The target is a citrate-binding protein-like sequence from Prunus, possibly a single domain of the protein: MINGPDSQIINSSYLLQGYNYSSGVWEFEAYGYVPYGTSSVCIMQVFGASAPHATTLMLRVYNGSLMYYTGPVLVPNIYDKWFKLNVIHDVDAAKLKVFIDGSLKLEADGRGGTSHAFKCGVYAQHNDSFYMESRWKHIQVLRK

Its site combines strands and loops, and faces a nanobody with this starting sequence: EVQLVESGGGLVQAGGSLRLSCVASGITFSNSVMAWYRQPPGNERDWVATIFRSSKFYADSVKGRFTVSRDNAKNTLYLQMNSLEPEDTATYYCWDDDDRIWGQGTLVTVSS

A model of the two together, with the target as the first chain:
Amino acid sequence: MINGPDSQIINSSYLLQGYNYSSGVWEFEAYGYVPYGTSSVCIMQVFGASAPHATTLMLRVYNGSLMYYTGPVLVPNIYDKWFKLNVIHDVDAAKLKVFIDGSLKLEADGRGGTSHAFKCGVYAQHNDSFYMESRWKHIQVLRK
Amino acid sequence: EVQLVESGGGLVQAGGSLRLSCVASGITFSNSVMAWYRQPPGNERDWVATIFRSSKFYADSVKGRFTVSRDNAKNTLYLQMNSLEPEDTATYYCWDDDDRIWGQGTLVTVSS
Repeated sequence: MINGPDSQIINSSYLLQGYNYSSGVWEFEAYGYVPYGTSSVCIMQVFGASAPHATTLMLRVYNGSLMYYTGPVLVPNIYDKWFKLNVIHDVDAAKLKVFIDGSLKLEADGRGGTSHAFKCGVYAQHNDSFYMESRWKHIQVLRK
Repeated sequence: EVQLVESGGGLVQAGGSLRLSCVASGITFSNSVMAWYRQPPGNERDWVATIFRSSKFYADSVKGRFTVSRDNAKNTLYLQMNSLEPEDTATYYCWDDDDRIWGQGTLVTVSS
């Protein structure tokens, strides 16, 4: 669970760590914001996977597009506006769903593992931007 | 050393089919996020498809015509391309997101 104020600004390569879980159906809900200029960064992930991998899901920003890894594009321009993000992880079914502003944008397989956490922030990828920032508010982690 | 080698490209008439292969070595293939890209002559590299386990995703321009698949026992990623159009002419590359490596590419030419 991410414990924080009404909003958070992350402007260095860092991800806020949420509550650890190992089974069941869990949901991350928050409003996110990426200012213009942030690119080649992961802004939200589901941490934990079968070895040797560390993460089950990455949502990245490349040139203003919010993506699952390097494709598909989930939202083509997310700069300079708040968006609502919901990520549902069914651990036992090894399935994830991603909603942006209430619309289902992605269904993907999980990657296994024995412990997971939702994380959000900015985590540099290859050829990241000089300045990296994301903002998050109303972060909730829900068990279903 | 990690390597990706594409093959199966060639010349084909419009409406035809090709199957591309990407053989991986030196990686943990079975749990990697893998993708196909293509670079048309004189243009940027475009995303074509992503596969992770049973999850498959396609660019709008190829949906219904292309199918991505993998054979984990052979460490091989496939792209089945049907109903080819001249606009599909490009060098096709495979990409391993976890190892952040590209293959060398295989040229596909679709004649009208």

On the target, Tyr68 to Pro72 and Leu106 offer packing surface, while His53, Arg60, Asp109 and Arg111 offer polar and charged partners. Numbering is sequential along each chain and follows no antibody scheme. All structures and binding effects are computed, not measured. Each candidate is made from, and compared with, the best design so far, called the working design.

## Candidate 1

Mutating the binder's phenylalanine 52 to glutamate, serine 54 to tyrosine and phenylalanine 57 to tyrosine gives a large predicted loss. Originally, Phe52 lies against target Asp109, Gly110 and Arg111, Ser54 hydrogen-bonds to Asp109, and Phe57 covers target Tyr68, Pro72, Leu106 and Ala108. The candidate cannot be placed reliably, so repulsion between Glu52 and Asp109 is only a possibility.

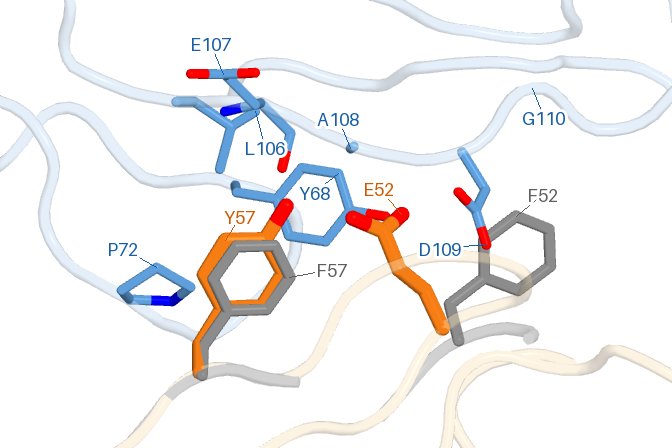
Phenylalanine 57 to tyrosine and phenylalanine 52 to glutamate, overlaid on the earlier pose, with old side chains gray, new ones orange and target residues, including Tyr68 and Asp109, blue. In every panel, a dashed line is a polar contact in that particular model; the description keeps to bonds found in a majority of the models.

## Candidate 2

With asparagine 31 to aspartate and valine 33 to alanine, the binder comes out far behind in the prediction. Asn31 had rested against target His53 and Arg111, with backbone hydrogen bonds to both, and Val33 against target Tyr69. No dependable complex emerges, though alanine would plausibly cover less of that ring.

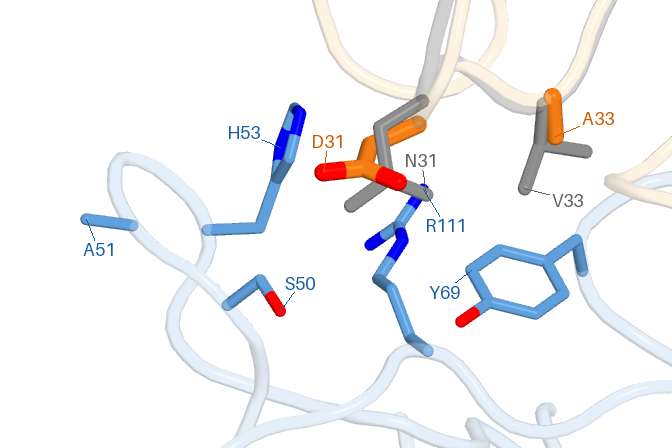
Asparagine 31 to aspartate and valine 33 to alanine, overlaid on the earlier pose near target His53, Tyr69 and Arg111.

## Candidate 3

Serine 32 to glutamate, arginine 53 to tyrosine and serine 55 to threonine make the nanobody much less likely to bind, by the model. Ser32 had only grazed the target, whereas Arg53 hydrogen-bonded to the backbone of target Gly110, and Ser55 to target Asp109. The new arrangement is uncertain; altered side-chain shapes may disturb these bonds.

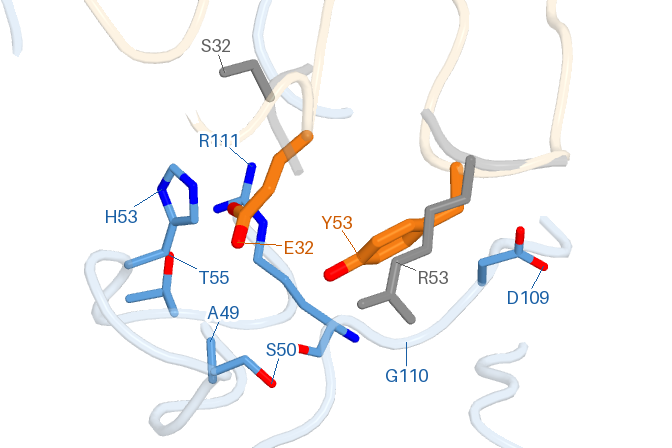
Arginine 53 to tyrosine and serine 32 to glutamate, overlaid on the earlier pose near target His53 and Asp109.

## Candidate 4

Arginine 53 to lysine and arginine 100 to lysine yield a predicted gain. Binder Lys53 preserves the packing against target Asp109 and the bond to Gly110. Position 100, formerly brushing target His126, now sits near the like-charged target Arg60. These contacts do not explain the gain, and neither mutation is isolated. Both enter the working design.

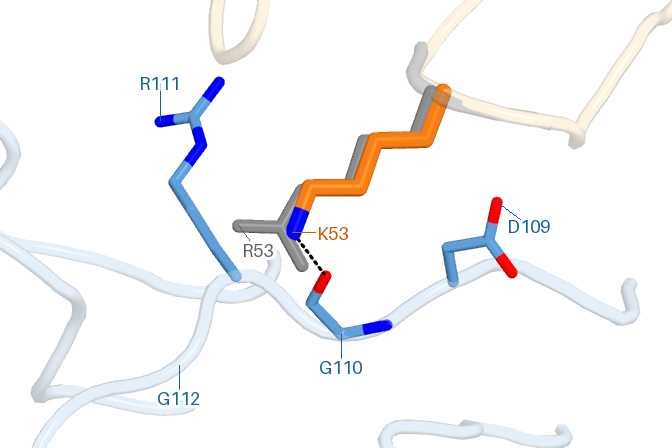
Arginine 53 to lysine beside target Asp109 and Gly110.

## Candidate 5

Asparagine 31 to threonine, lysine 53 to arginine and aspartate 99 to asparagine come out behind in the prediction. Thr31 keeps the backbone bonds and adds a hydrogen bond to target His53, but stops packing against target Arg111. Binder position 53 retains its contacts, and 99 still has no stable partner. The cause remains unresolved.

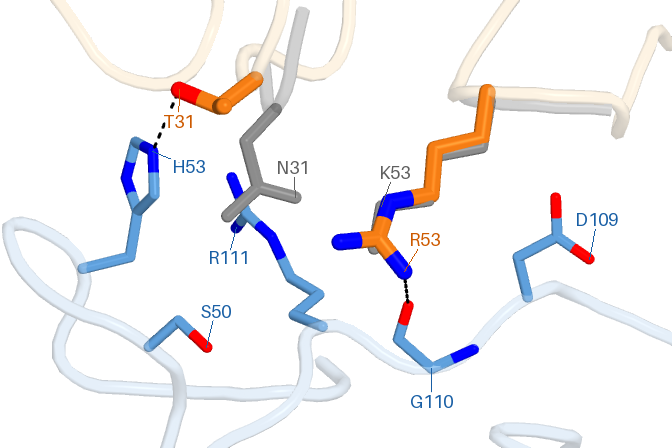
Asparagine 31 to threonine and lysine 53 to arginine near target His53, Asp109 and Arg111.

## Candidate 6

Phenylalanine 52 to serine, serine 54 to glutamate and phenylalanine 57 to leucine produce a large predicted loss. The binder gives up two rings that lay against the target, and puts a negative charge where Ser54 bonded to target Asp109. Either could matter, but no trustworthy placement is available to check.

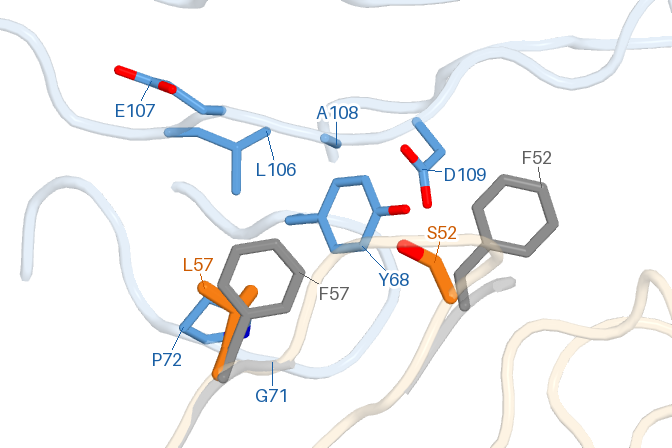
Phenylalanine 57 to leucine and phenylalanine 52 to serine, overlaid on the earlier pose near target Tyr68, Pro72 and Asp109.

## Candidate 7

Pairing asparagine 31 to threonine with lysine 100 to arginine leaves the binder far behind in the prediction. Thr31 again trades packing against target Arg111 for a hydrogen bond to target His53. Arg100 stays near target Arg60 and bonds to target Gln125. Such modest shifts do not account for so large a loss.

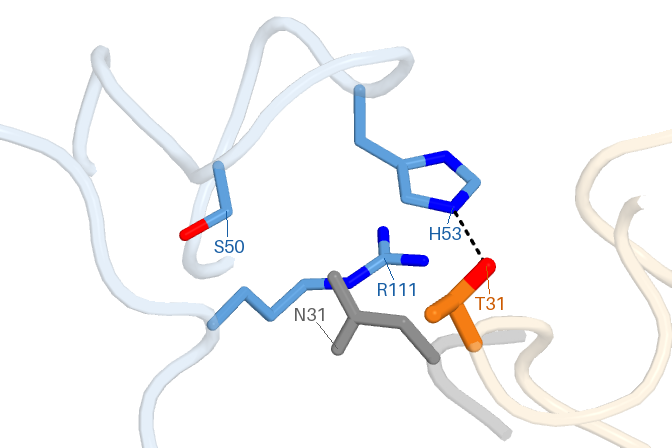
Asparagine 31 to threonine beside target His53 and Arg111.

## Candidate 8

This candidate carries asparagine 31 to histidine, threonine 50 to methionine and aspartate 98 to tyrosine, and is much less likely to bind, by the model. Its placement is unreliable. Methionine cannot reproduce Thr50's hydroxyl bond to the backbone of target Gly71, nor tyrosine Asp98's salt bridge to target Arg111. His31 also adds bulk beside target His53.

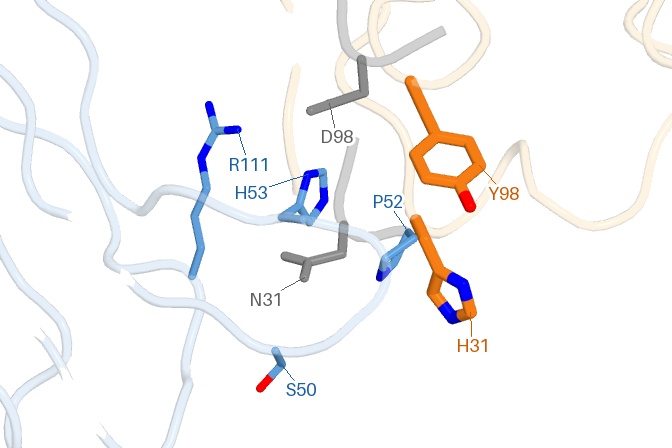
Asparagine 31 to histidine and aspartate 98 to tyrosine near target His53 and Arg111.

## Candidate 9

Asparagine 31 to threonine, phenylalanine 52 to leucine and lysine 100 to arginine bring a large predicted gain, and all pass into the working design. Leu52 packs only against target Arg111, where phenylalanine also reached Asp109 and Gly110. Binder Thr31 gains a hydrogen bond to target His53 as binder Asp98 loses one, and Arg100 remains near target Arg60.

Leucine is the sole difference from candidate 7, so it earns the credit in this background. A smaller hydrophobic side chain may fit more comfortably against the aliphatic stem of Arg111, despite touching less of the target.

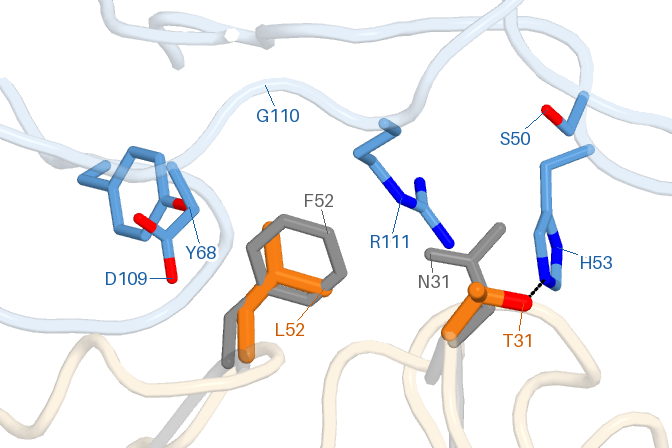
Asparagine 31 to threonine and phenylalanine 52 to leucine near target His53, Asp109 and Arg111.

## Candidate 10

With phenylalanine 29 to aspartate, threonine 31 to asparagine and leucine 52 to phenylalanine, the design falls far behind in the prediction. Target His53 gains hydrogen bonds with binder Asp29 and Asp98 but loses those with position 31, and binder Thr28 leaves target Pro72's counterpart in another loop, Pro52. Phe52 recovers its broader packing. The result fits a preference for leucine without isolating it.

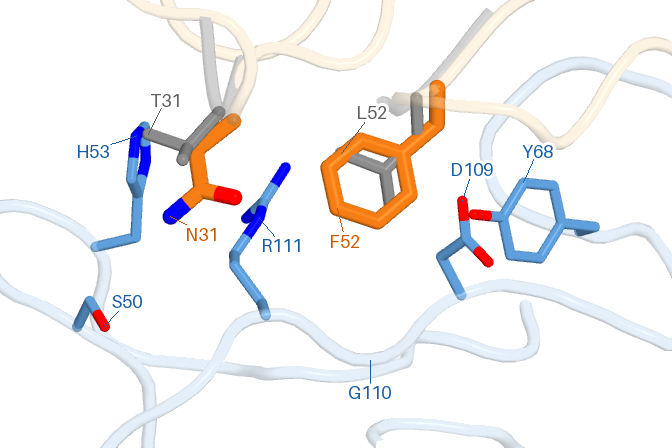
Threonine 31 to asparagine and leucine 52 to phenylalanine near target His53, Asp109 and Arg111.

## Candidate 11

Serine 54 to aspartate and aspartate 98 to asparagine cause a large predicted loss. No reliable complex results, but charge offers a plausible reading: Asp54 would face the acidic target Asp109, formerly a hydrogen-bond partner, and neutral Asn98 cannot sustain the salt bridge to target Arg111.

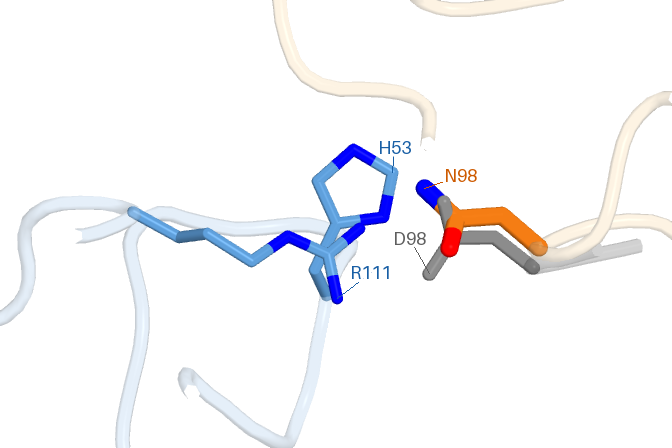
Aspartate 98 to asparagine beside target His53 and Arg111.

## Candidate 12

After threonine 31 to aspartate and leucine 52 to glycine, binding is much less likely, by the model. Asp31 loses the bonds to target His53, while Gly52 gives up target Arg111 and only skims Asp109. New contacts elsewhere, including binder Val33 against Arg111, apparently fail to compensate. Shrinking position 52 seems to have a limit, although Asp31 may share the blame.

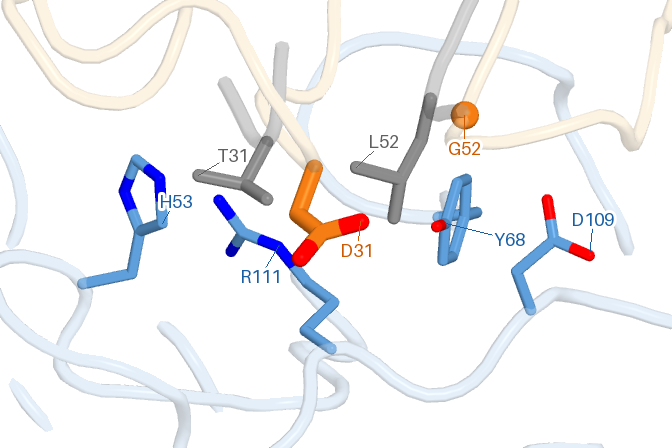
Threonine 31 to aspartate and leucine 52 to glycine near target His53, Asp109 and Arg111.

## Candidate 13

Lysine 53 to tyrosine and phenylalanine 57 to methionine come out far behind in the prediction. Tyr53 still meets target Asp109 but loses the bond to Gly110. Met57 reaches the same target residues as phenylalanine, perhaps less snugly than a flat ring. The loss comes despite new hydrogen bonds from binder Trp95 and Asp98 to target Thr70 and His53, respectively.

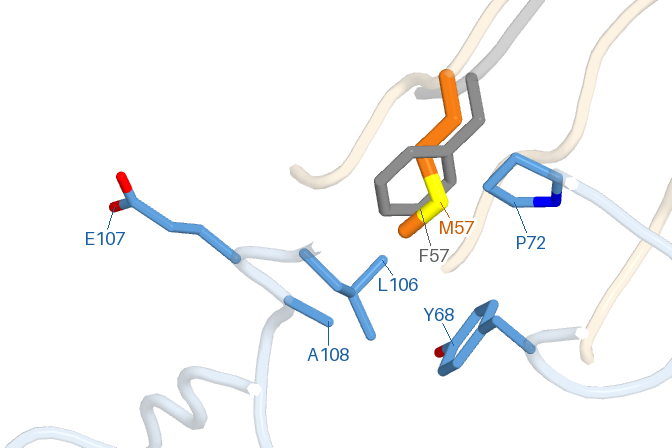
Phenylalanine 57 to methionine among target Tyr68, Pro72, Leu106 and Ala108.

## Candidate 14

For aspartate 97 to phenylalanine with arginine 100 to asparagine, the predicted loss is large. Phe97 packs against target Met58, Arg60 and Tyr69, but the salt bridge to Arg60 is gone. Asn100 rests on target His126 and removes a like charge near Arg60. The salt bridge may be worth more than the added packing and eased repulsion.

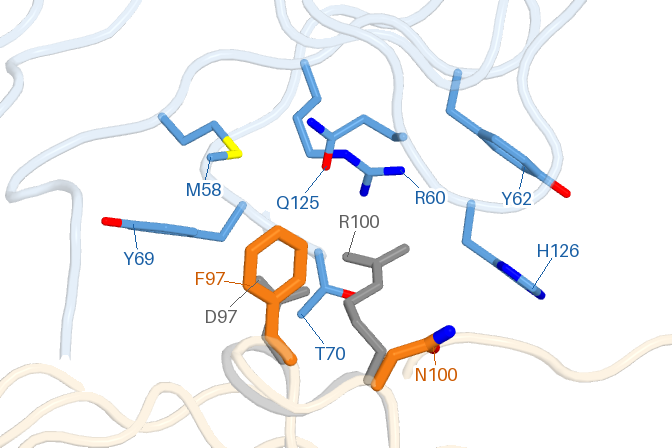
Aspartate 97 to phenylalanine and arginine 100 to asparagine near target Arg60, Tyr69 and His126.

## Candidate 15

Serine 54 to methionine, phenylalanine 57 to arginine and aspartate 98 to glycine make binding far less likely, by the model. The new geometry is unresolved. The mutations remove a hydroxyl facing target Asp109 and a carboxylate facing target Arg111, and would bring charge to the nonpolar patch around target Pro72; any could contribute.

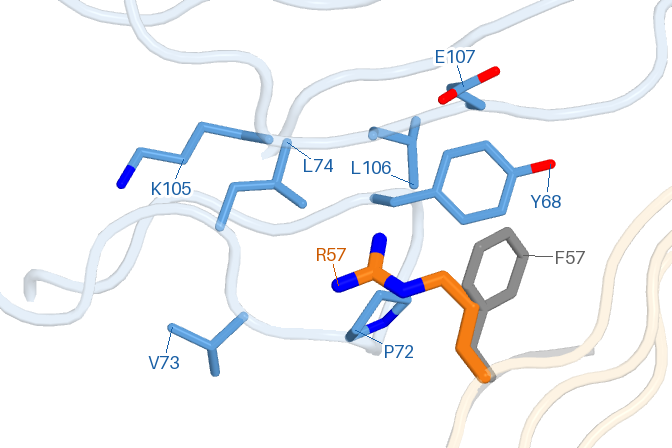
Phenylalanine 57 to arginine, overlaid on the earlier pose near target Tyr68, Pro72 and Leu106.

## The resulting design

Candidate 9 is the best overall, far ahead of the start in the prediction and with a confidently modelled interface. Its net mutations are asparagine 31 to threonine, phenylalanine 52 to leucine and arginine 53 to lysine.

Final sequence: EVQLVESGGGLVQAGGSLRLSCVASGITFSTSVMAWYRQPPGNERDWVATILKSSKFYADSVKGRFTVSRDNAKNTLYLQMNSLEPEDTATYYCWDDDDRIWGQGTLVTVSS

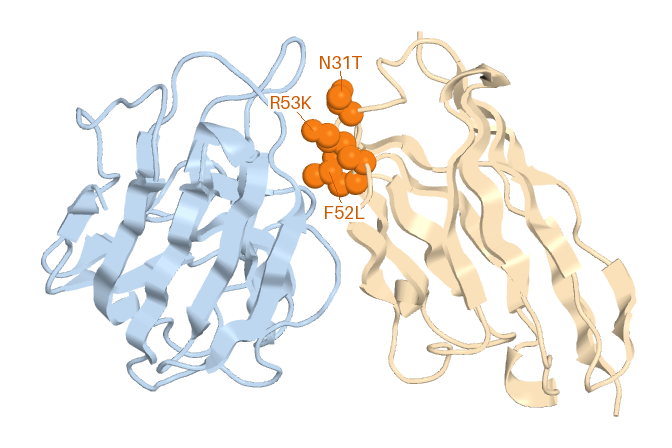
The final complex, with the target pale blue, the binder pale orange and side chains differing from the start as orange spheres.

The predictions most clearly favor a medium-sized hydrophobic side chain, leucine, at binder position 52, against target Arg111. Other preferences rest on combined mutations and are less certain. In CDR2, they point to small hydroxyl side chains at 54 and 55 for target Asp109, lysine at 53 beside target Gly110, and phenylalanine at 57 on the nonpolar patch. In CDR3, they favor aspartates at 97 and 98, paired with target Arg60 and Arg111.

Binder position 31 supplies backbone bonds to target His53 and Arg111, with threonine coming out ahead only alongside Leu52. Binder Val33, Tyr37, Trp47 and Thr50 hold the target's Tyr69 to Pro72 stretch, although Tyr37 and Trp47 are never varied. The predictions argue against acidic residues facing target Asp109, removal of either salt bridge, tyrosine at binder position 53 and very small residues at 52.